Editing a minibinder against Salmonella flavohemoprotein

The target is the globin domain of flavohemoprotein from Salmonella typhimurium: MLDAQTIATVKATIPLLVETGPKLTAHFYDRMFTHNPELKEIFNMSNQRNGDQREALFNAIAAYASNIENLPALLPAVEKIAQKHTSFQIKPEQYNIVGTHLLATLDEMFNPGQEVLDAWGKAYGVLANVFIHREA

The site is mostly helical, with many hydrophobic side chains and some polar and charged ones. Our starting binder has three helices and 81 residues: SAREEFLRKVERMARNAMELAREMGFDEEKMRRIIERYREVAREATPEERDAVLMFMGLDLQFHQLAGAFDQAAERLRRNQ

Folding the sequences together gives this model.
């Protein structure tokens, strides 16, 4: 699934994730709104709800990283979520857009080097592929 | 109409998200709050905004549900120590 070096590299970023907190995912959403400016005004009307989004995504990232060595324990729940979300009709290219902004956010905020970015790309790819392959 | 079809899709997404939250034991009150916010955004969305509303709604619901699932998995591991 993921090799030991990838797992170790992802887990090594956890102190930076914890120190940064929801500022990480605020940056991610800022990038997403740059590509969809028509929604920025509507979402800014509810800063509290925007805070909930940042918190939820951050918690998902941190929990994934903290449990990355135990992927078999995570996957049944992820597959159940992916099964339900086929009704959302999110396309593979949209998961690629999410991945692009996630990696760009890590790069811009931490400048961690290519090894770290490659490790997170692989880790994200495991999750994205569960959703993408449920399309079959 | 195109607006009616869009709003029906929003409601279908909302129903499916709530069904999963009940099935997996996610926080239903939080999920309803998120869904109601997207209903409000959807009602006011221009035709140009509709695709972005659907994309953000779907991703946001997925992020909340993934966070819940990962927290449940982490708690099970701590309990088994």
């Amino acid at each position: 699934m993921l090799d030991a070096q990838t797992i170790a590299t992802v887990k090594a970023t956890i102190p930076l994730l914890v120190e940064t907190g929801p500022k990480l995912t605020a940056h991610f959403y800022d990038r997403m709104f740059t590509h969809n400016p028509e929604l920025k005004e509507i979402f800014n009307m509810s800063n509290q709800r925007n805070g909930d989004q940042r918190e939820a995504l951050f918690n998902a990232i941190a929990a994934y990283a903290s449990n990355i060595e135990n992927l078999p324990a995570l996957l049944p729940a992820v597959e159940k979520i992916a099964q339900k979300h086929t009704s959302f009709q999110i396309k593979p290219e949209q998961y690629n857009i999410v991945g692009t902004h996630l990696l760009a956010t890590l790069d811009e905020m931490f400048n961690p080097g290519q090894e770290v970015l490659d490790a997170w790309g692989k880790a994200y790819g495991v999750l994205a592929n569960v959703f993408i392959h449920r399309e079959a | 109409s195109a607006r009616e079809e869009f709003l029906r899709k929003v409601e279908r997404m909302a129903r499916n998200a709530m069904e999963l939250a009940r099935e997996m034991g996610f926080d239903e009150e939080k999920m309803r709050r998120i869904i109601e916010r997207y209903r409000e955004v959807a009602r006011e969305a221009t035709p140009e905004e509709r695709d972005a509303v659907l994309m953000f709604m779907g991703l946001d619901l997925q992020f909340h549900q993934l966070a819940g699932a990962f927290d449940q998995a982490a708690e099970r591991l701590r309990r088994n120590q």

All structures and outcomes here are computed predictions, untested by experiment. Each step edits the current lead, the best binder so far.

Step 1 makes V41A and A52S. Binder V41 rests on target I42, and A52 on target N36 and L39. Does binding survive intact?

Prediction: Yes, and it improves, so both edits stay. A41 has no steady contact and S52 only grazes target L39, while binder N16 gains a hydrogen bond to the target's K84 backbone. These contacts don't clearly explain the gain.

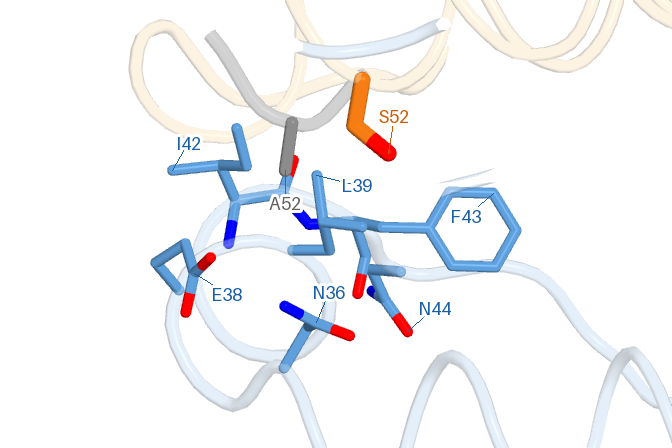
A52S near target N36, E38 and L39, with the old side chain gray, the new one orange and target residues blue. Dashes in these pictures mark polar contacts in a single prediction; the description keeps to bonds found in a majority of the models.

Step 2 tries D60W and A67Y in helix 3, where D60 meets target Q53 and A67 meets target N59 and A60. Would this variant bind more weakly than the current lead, or more strongly?

Prediction: More weakly, most likely. The binder adopts a different pose, with both new rings against target F88. They may be too bulky for the original fit.

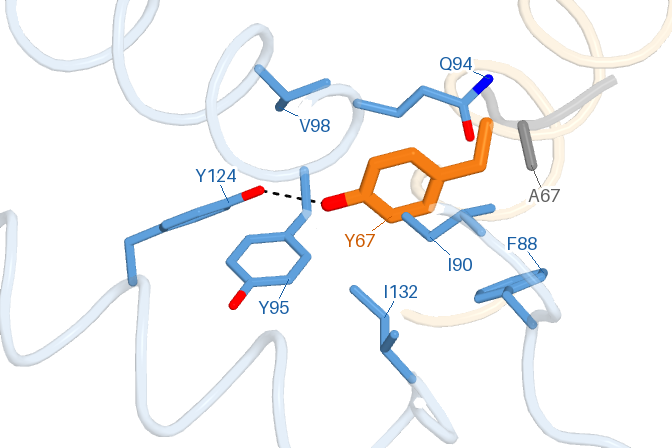
A67Y near target F88, Y95 and Y124, with the old binder laid onto the new pose.

Step 3 combines E49Q, S52G, Q62F and Q65M. Binder E49 and S52 brush target I42 and L39, while Q62 and Q65 hydrogen-bond to target Y95 and T86, respectively. Are the edits tolerated without loss of affinity?

Prediction: No, much affinity is lost, and no reliable pose emerges. Removing two hydrogen-bonding glutamines is a plausible cause, though no edit is isolated.

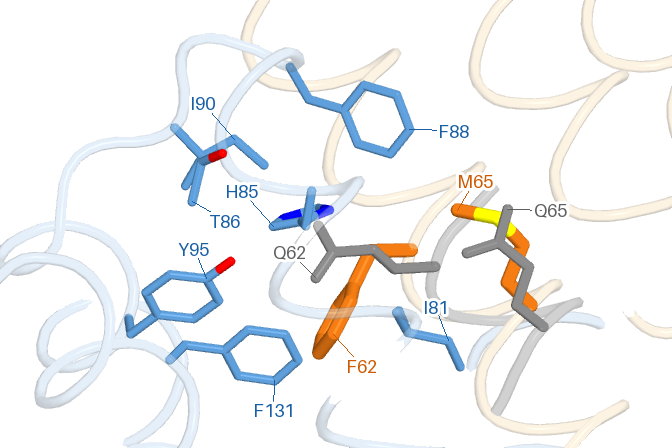
Q62F and Q65M with target I81, T86 and Y95.

Step 4 makes E49N, G58S, Q62R and H64N. Binder E49 and G58 graze target I42 and I90, Q62 bonds to target Y95, and H64 lies against target A56. Should we expect a boost in binding?

Prediction: Yes, a boost is likely, and all four edits carry forward. R62 keeps the Y95 bond, adds one to target H85 and forms a salt bridge with target E135. S58 meets target F88, N49 settles against I42, and N64 only skims A56. Arginine's reach and charge probably help, although the four edits share the credit.

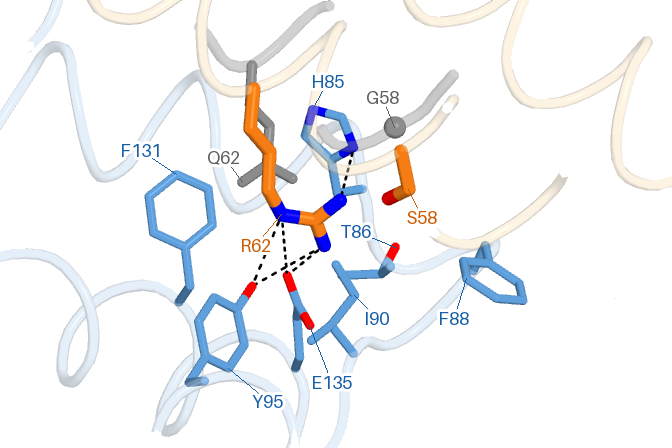
Q62R and G58S with target H85, F88, Y95 and E135.

Step 5 brings N16W, E44R, S52G and L77Q. Binder N16 hydrogen-bonds to target K84 and S87, and S52 to target E38. E44 and L77 lightly touch target M45 and N70. How does the interaction change?

Prediction: It is diminished. W16 lies against target K84 and H85, and R44 against M45, but the bonds to S87 and E38 disappear. The added packing may not repay those losses.

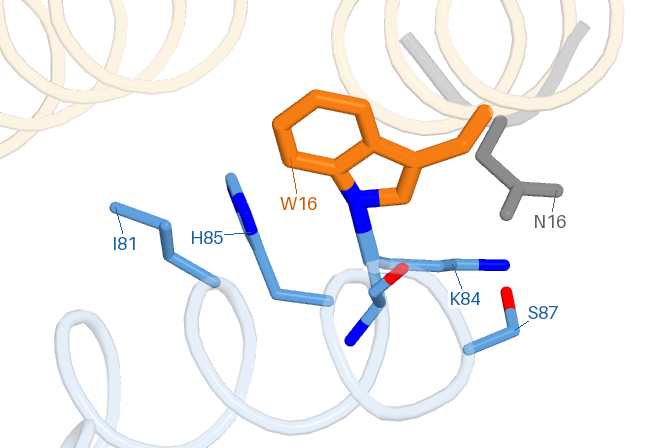
N16W with target K84, H85 and S87.

Step 6 takes L77Q alone, late in helix 3, where the leucine grazes target N70. Does binding survive intact?

Prediction: No, it weakens slightly. Q77 only skims target S66, N67 and E69, so its amide apparently finds no useful partner.

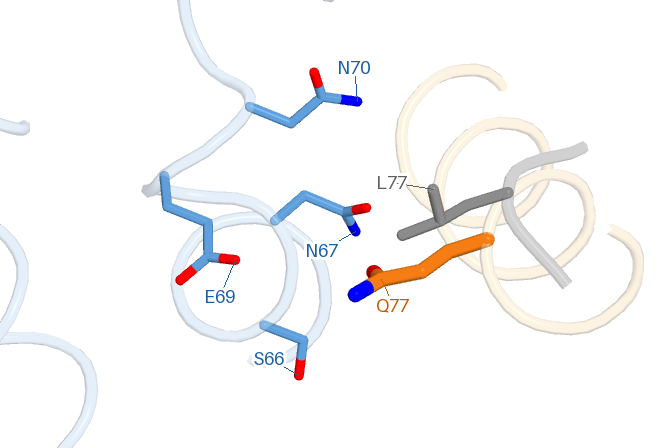
L77Q with target S66, N67, E69 and N70.

Step 7 takes N16W alone, replacing the helix 1 asparagine that bonds to target S87 and the K84 backbone. Is it tolerated without loss of affinity?

Prediction: No, affinity falls sharply. W16 rests on target I81 and T86 with neither bond, and binder E19 and E23 lose their salt bridges to K84. In this setting, the large ring seems to disrupt a polar network.

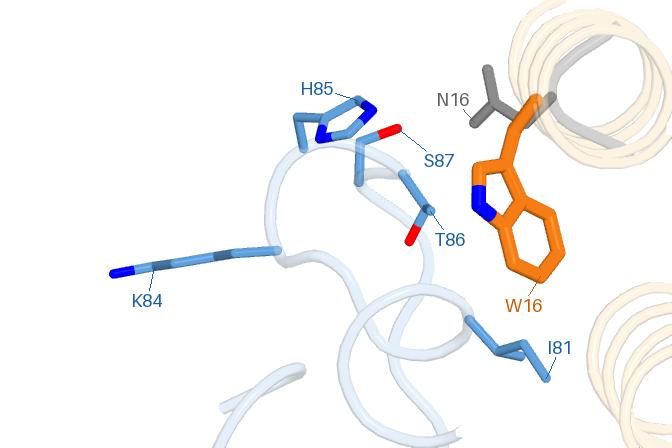
N16W with target I81, K84 and T86.

Step 8 makes R62H, at the arginine linking target H85, Y95 and E135. Should we expect a boost?

Prediction: No, expect a steep decline. The pose changes, placing H62 among target F28, Y29 and L57. Histidine is shorter and mostly neutral, so it probably cannot span arginine's partners.

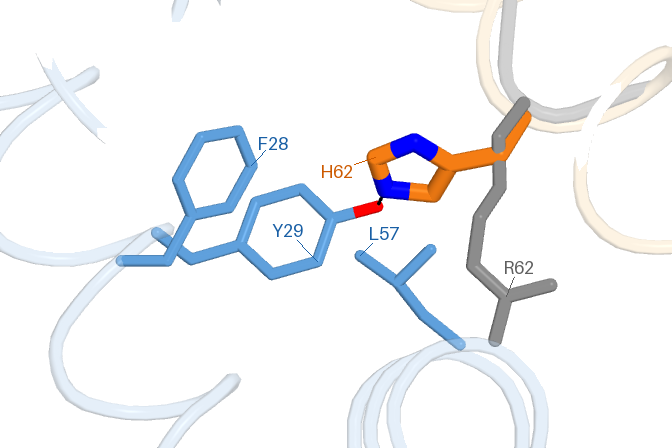
R62H near target F28, Y29 and L57, with the old binder laid onto the new pose.

Step 9 combines N16W, E23D, S52G and L54M. Binder N16 bonds to target K84 and S87, E23 pairs with target K84, S52 bonds to target E38, and L54 leans on target F88. What happens to the interaction?

Prediction: It is greatly diminished. W16 contacts S87 and F88, but those polar links vanish and the other three new residues make only glancing contact. Several losses probably add up.

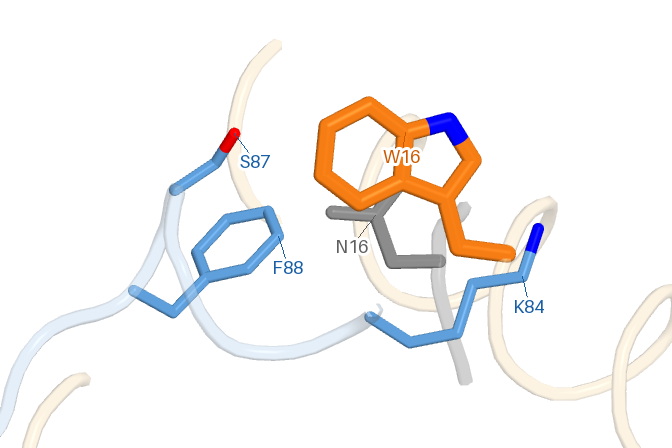
N16W with target K84, S87 and F88.

Step 10 tries R62F. Besides its polar bonds, the arginine lies against target H85, I90 and F131. Does binding survive intact?

Prediction: No, it weakens greatly. F62 sits against target Y95 and F131, but its ring cannot replace the hydrogen bonds or salt bridge. Packing alone appears insufficient here.

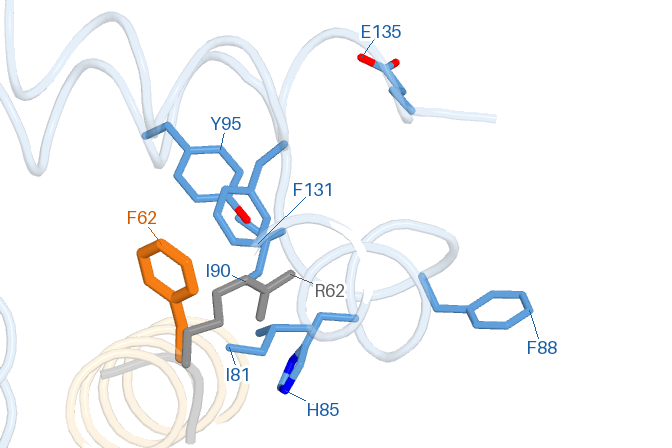
R62F with target Y95, F131 and E135.

Step 11 makes L66M, at a helix 3 leucine nestled among target V78, I81 and F131. Would the variant bind more weakly or more strongly?

Prediction: More weakly, most likely. M66 keeps only F131, suggesting that branched leucine fills this hydrophobic patch better than flexible methionine.

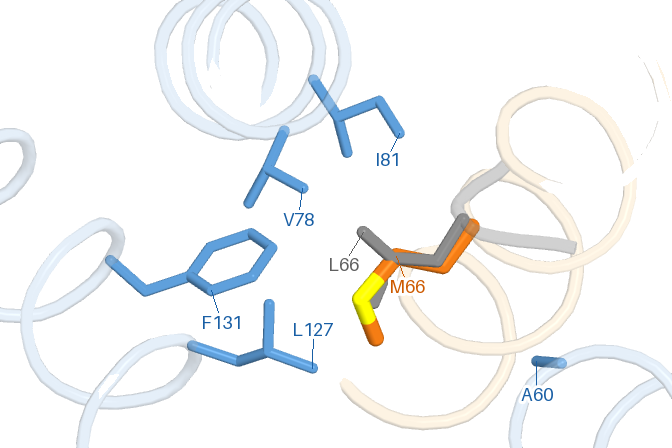
L66M with target V78, I81 and F131.

Step 12 brings N49E, S52A, R62N and Q65N. Binder N49 touches target I42, S52 bonds to target E38, and both R62 and Q65 bond to target H85. Are these edits tolerated?

Prediction: No, much affinity is lost. The binder sits differently, with N62 bonding to the backbone of target A56 and L57, and E49 pairing with target K80. The shorter side chains at 62 and 65 may no longer hold the original pose.

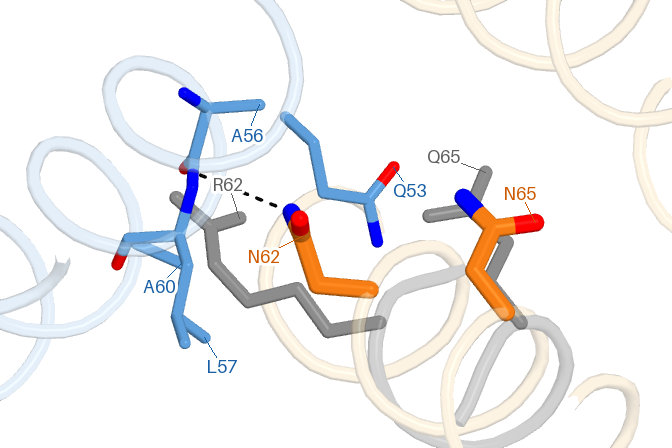
R62N and Q65N near target Q53, A56 and L57, with the old binder laid onto the new pose.

Step 13 pairs K9R with N16W. Binder K9 grazes target F88, and N16 bonds to target K84 and S87. Should we expect a boost?

Prediction: No, expect little change, and the current lead stays. R9 still only grazes F88, while W16 lies against target K84, H85 and F88. That packing may offset the lost polar links, but the contacts don't explain why adding K9R avoids the penalty of N16W alone.

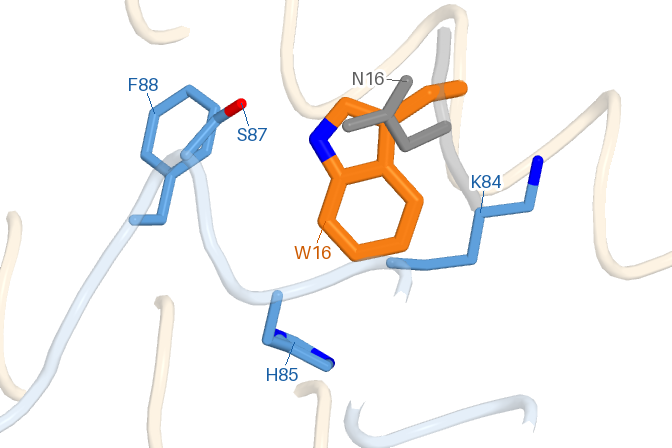
N16W with target K84, H85 and F88.

Step 14 makes M55Y in helix 3, where methionine just reaches target F88 and Q94. How does this alter the interaction?

Prediction: It is slightly enhanced, and the edit is kept. Y55 fits against target L39, I90 and Q94 and hydrogen-bonds to Q94. A ring with a polar tip seems to suit this mixed surface.

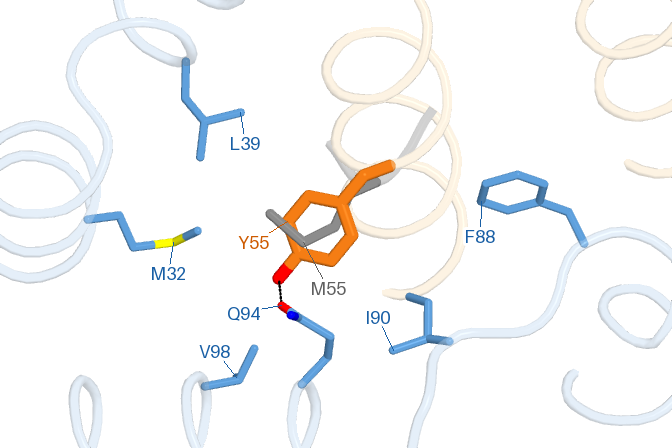
M55Y with target L39, I90 and Q94.

The best design carries V41A, E49N, A52S, M55Y, G58S, Q62R and H64N. It is predicted to be far better than the starting binder, with a confidently modelled interface.

Final sequence: SAREEFLRKVERMARNAMELAREMGFDEEKMRRIIERYREAAREATPENRDSVLYFMSLDLRFNQLAGAFDQAAERLRRNQ

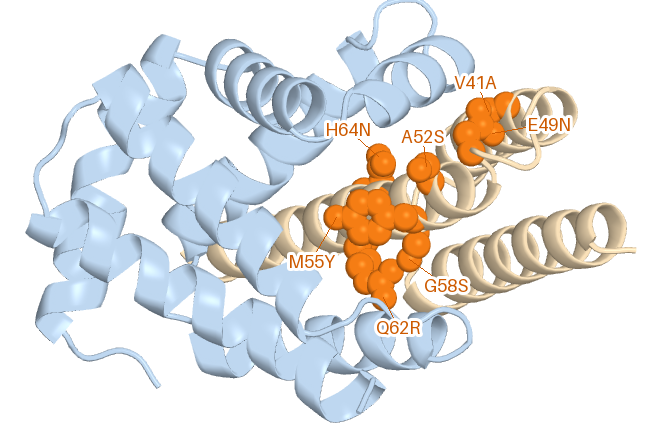
The final complex, with the target pale blue, the binder pale orange and side chains that differ from the start as orange spheres.

The predictions favor a binder whose third helix offers the target a hydrophobic face of F56, L59, F63, L66 and F70. Of these, only position 66 is varied, and leucine beats methionine. Alongside that face, they favor arginine at 62 to reach target H85, Y95 and E135, and, more modestly, tyrosine at 55. The best design also keeps Q65 bonded to target H85, and polar N16 with acidic E19 and E23 around target K84.

The predictions argue against shorter or purely hydrophobic side chains at binder position 62, and against large aromatics at 60 and 67 together. Tryptophan at 16 is also best avoided: its cost depends on the accompanying edits, but no variant carrying it comes out ahead.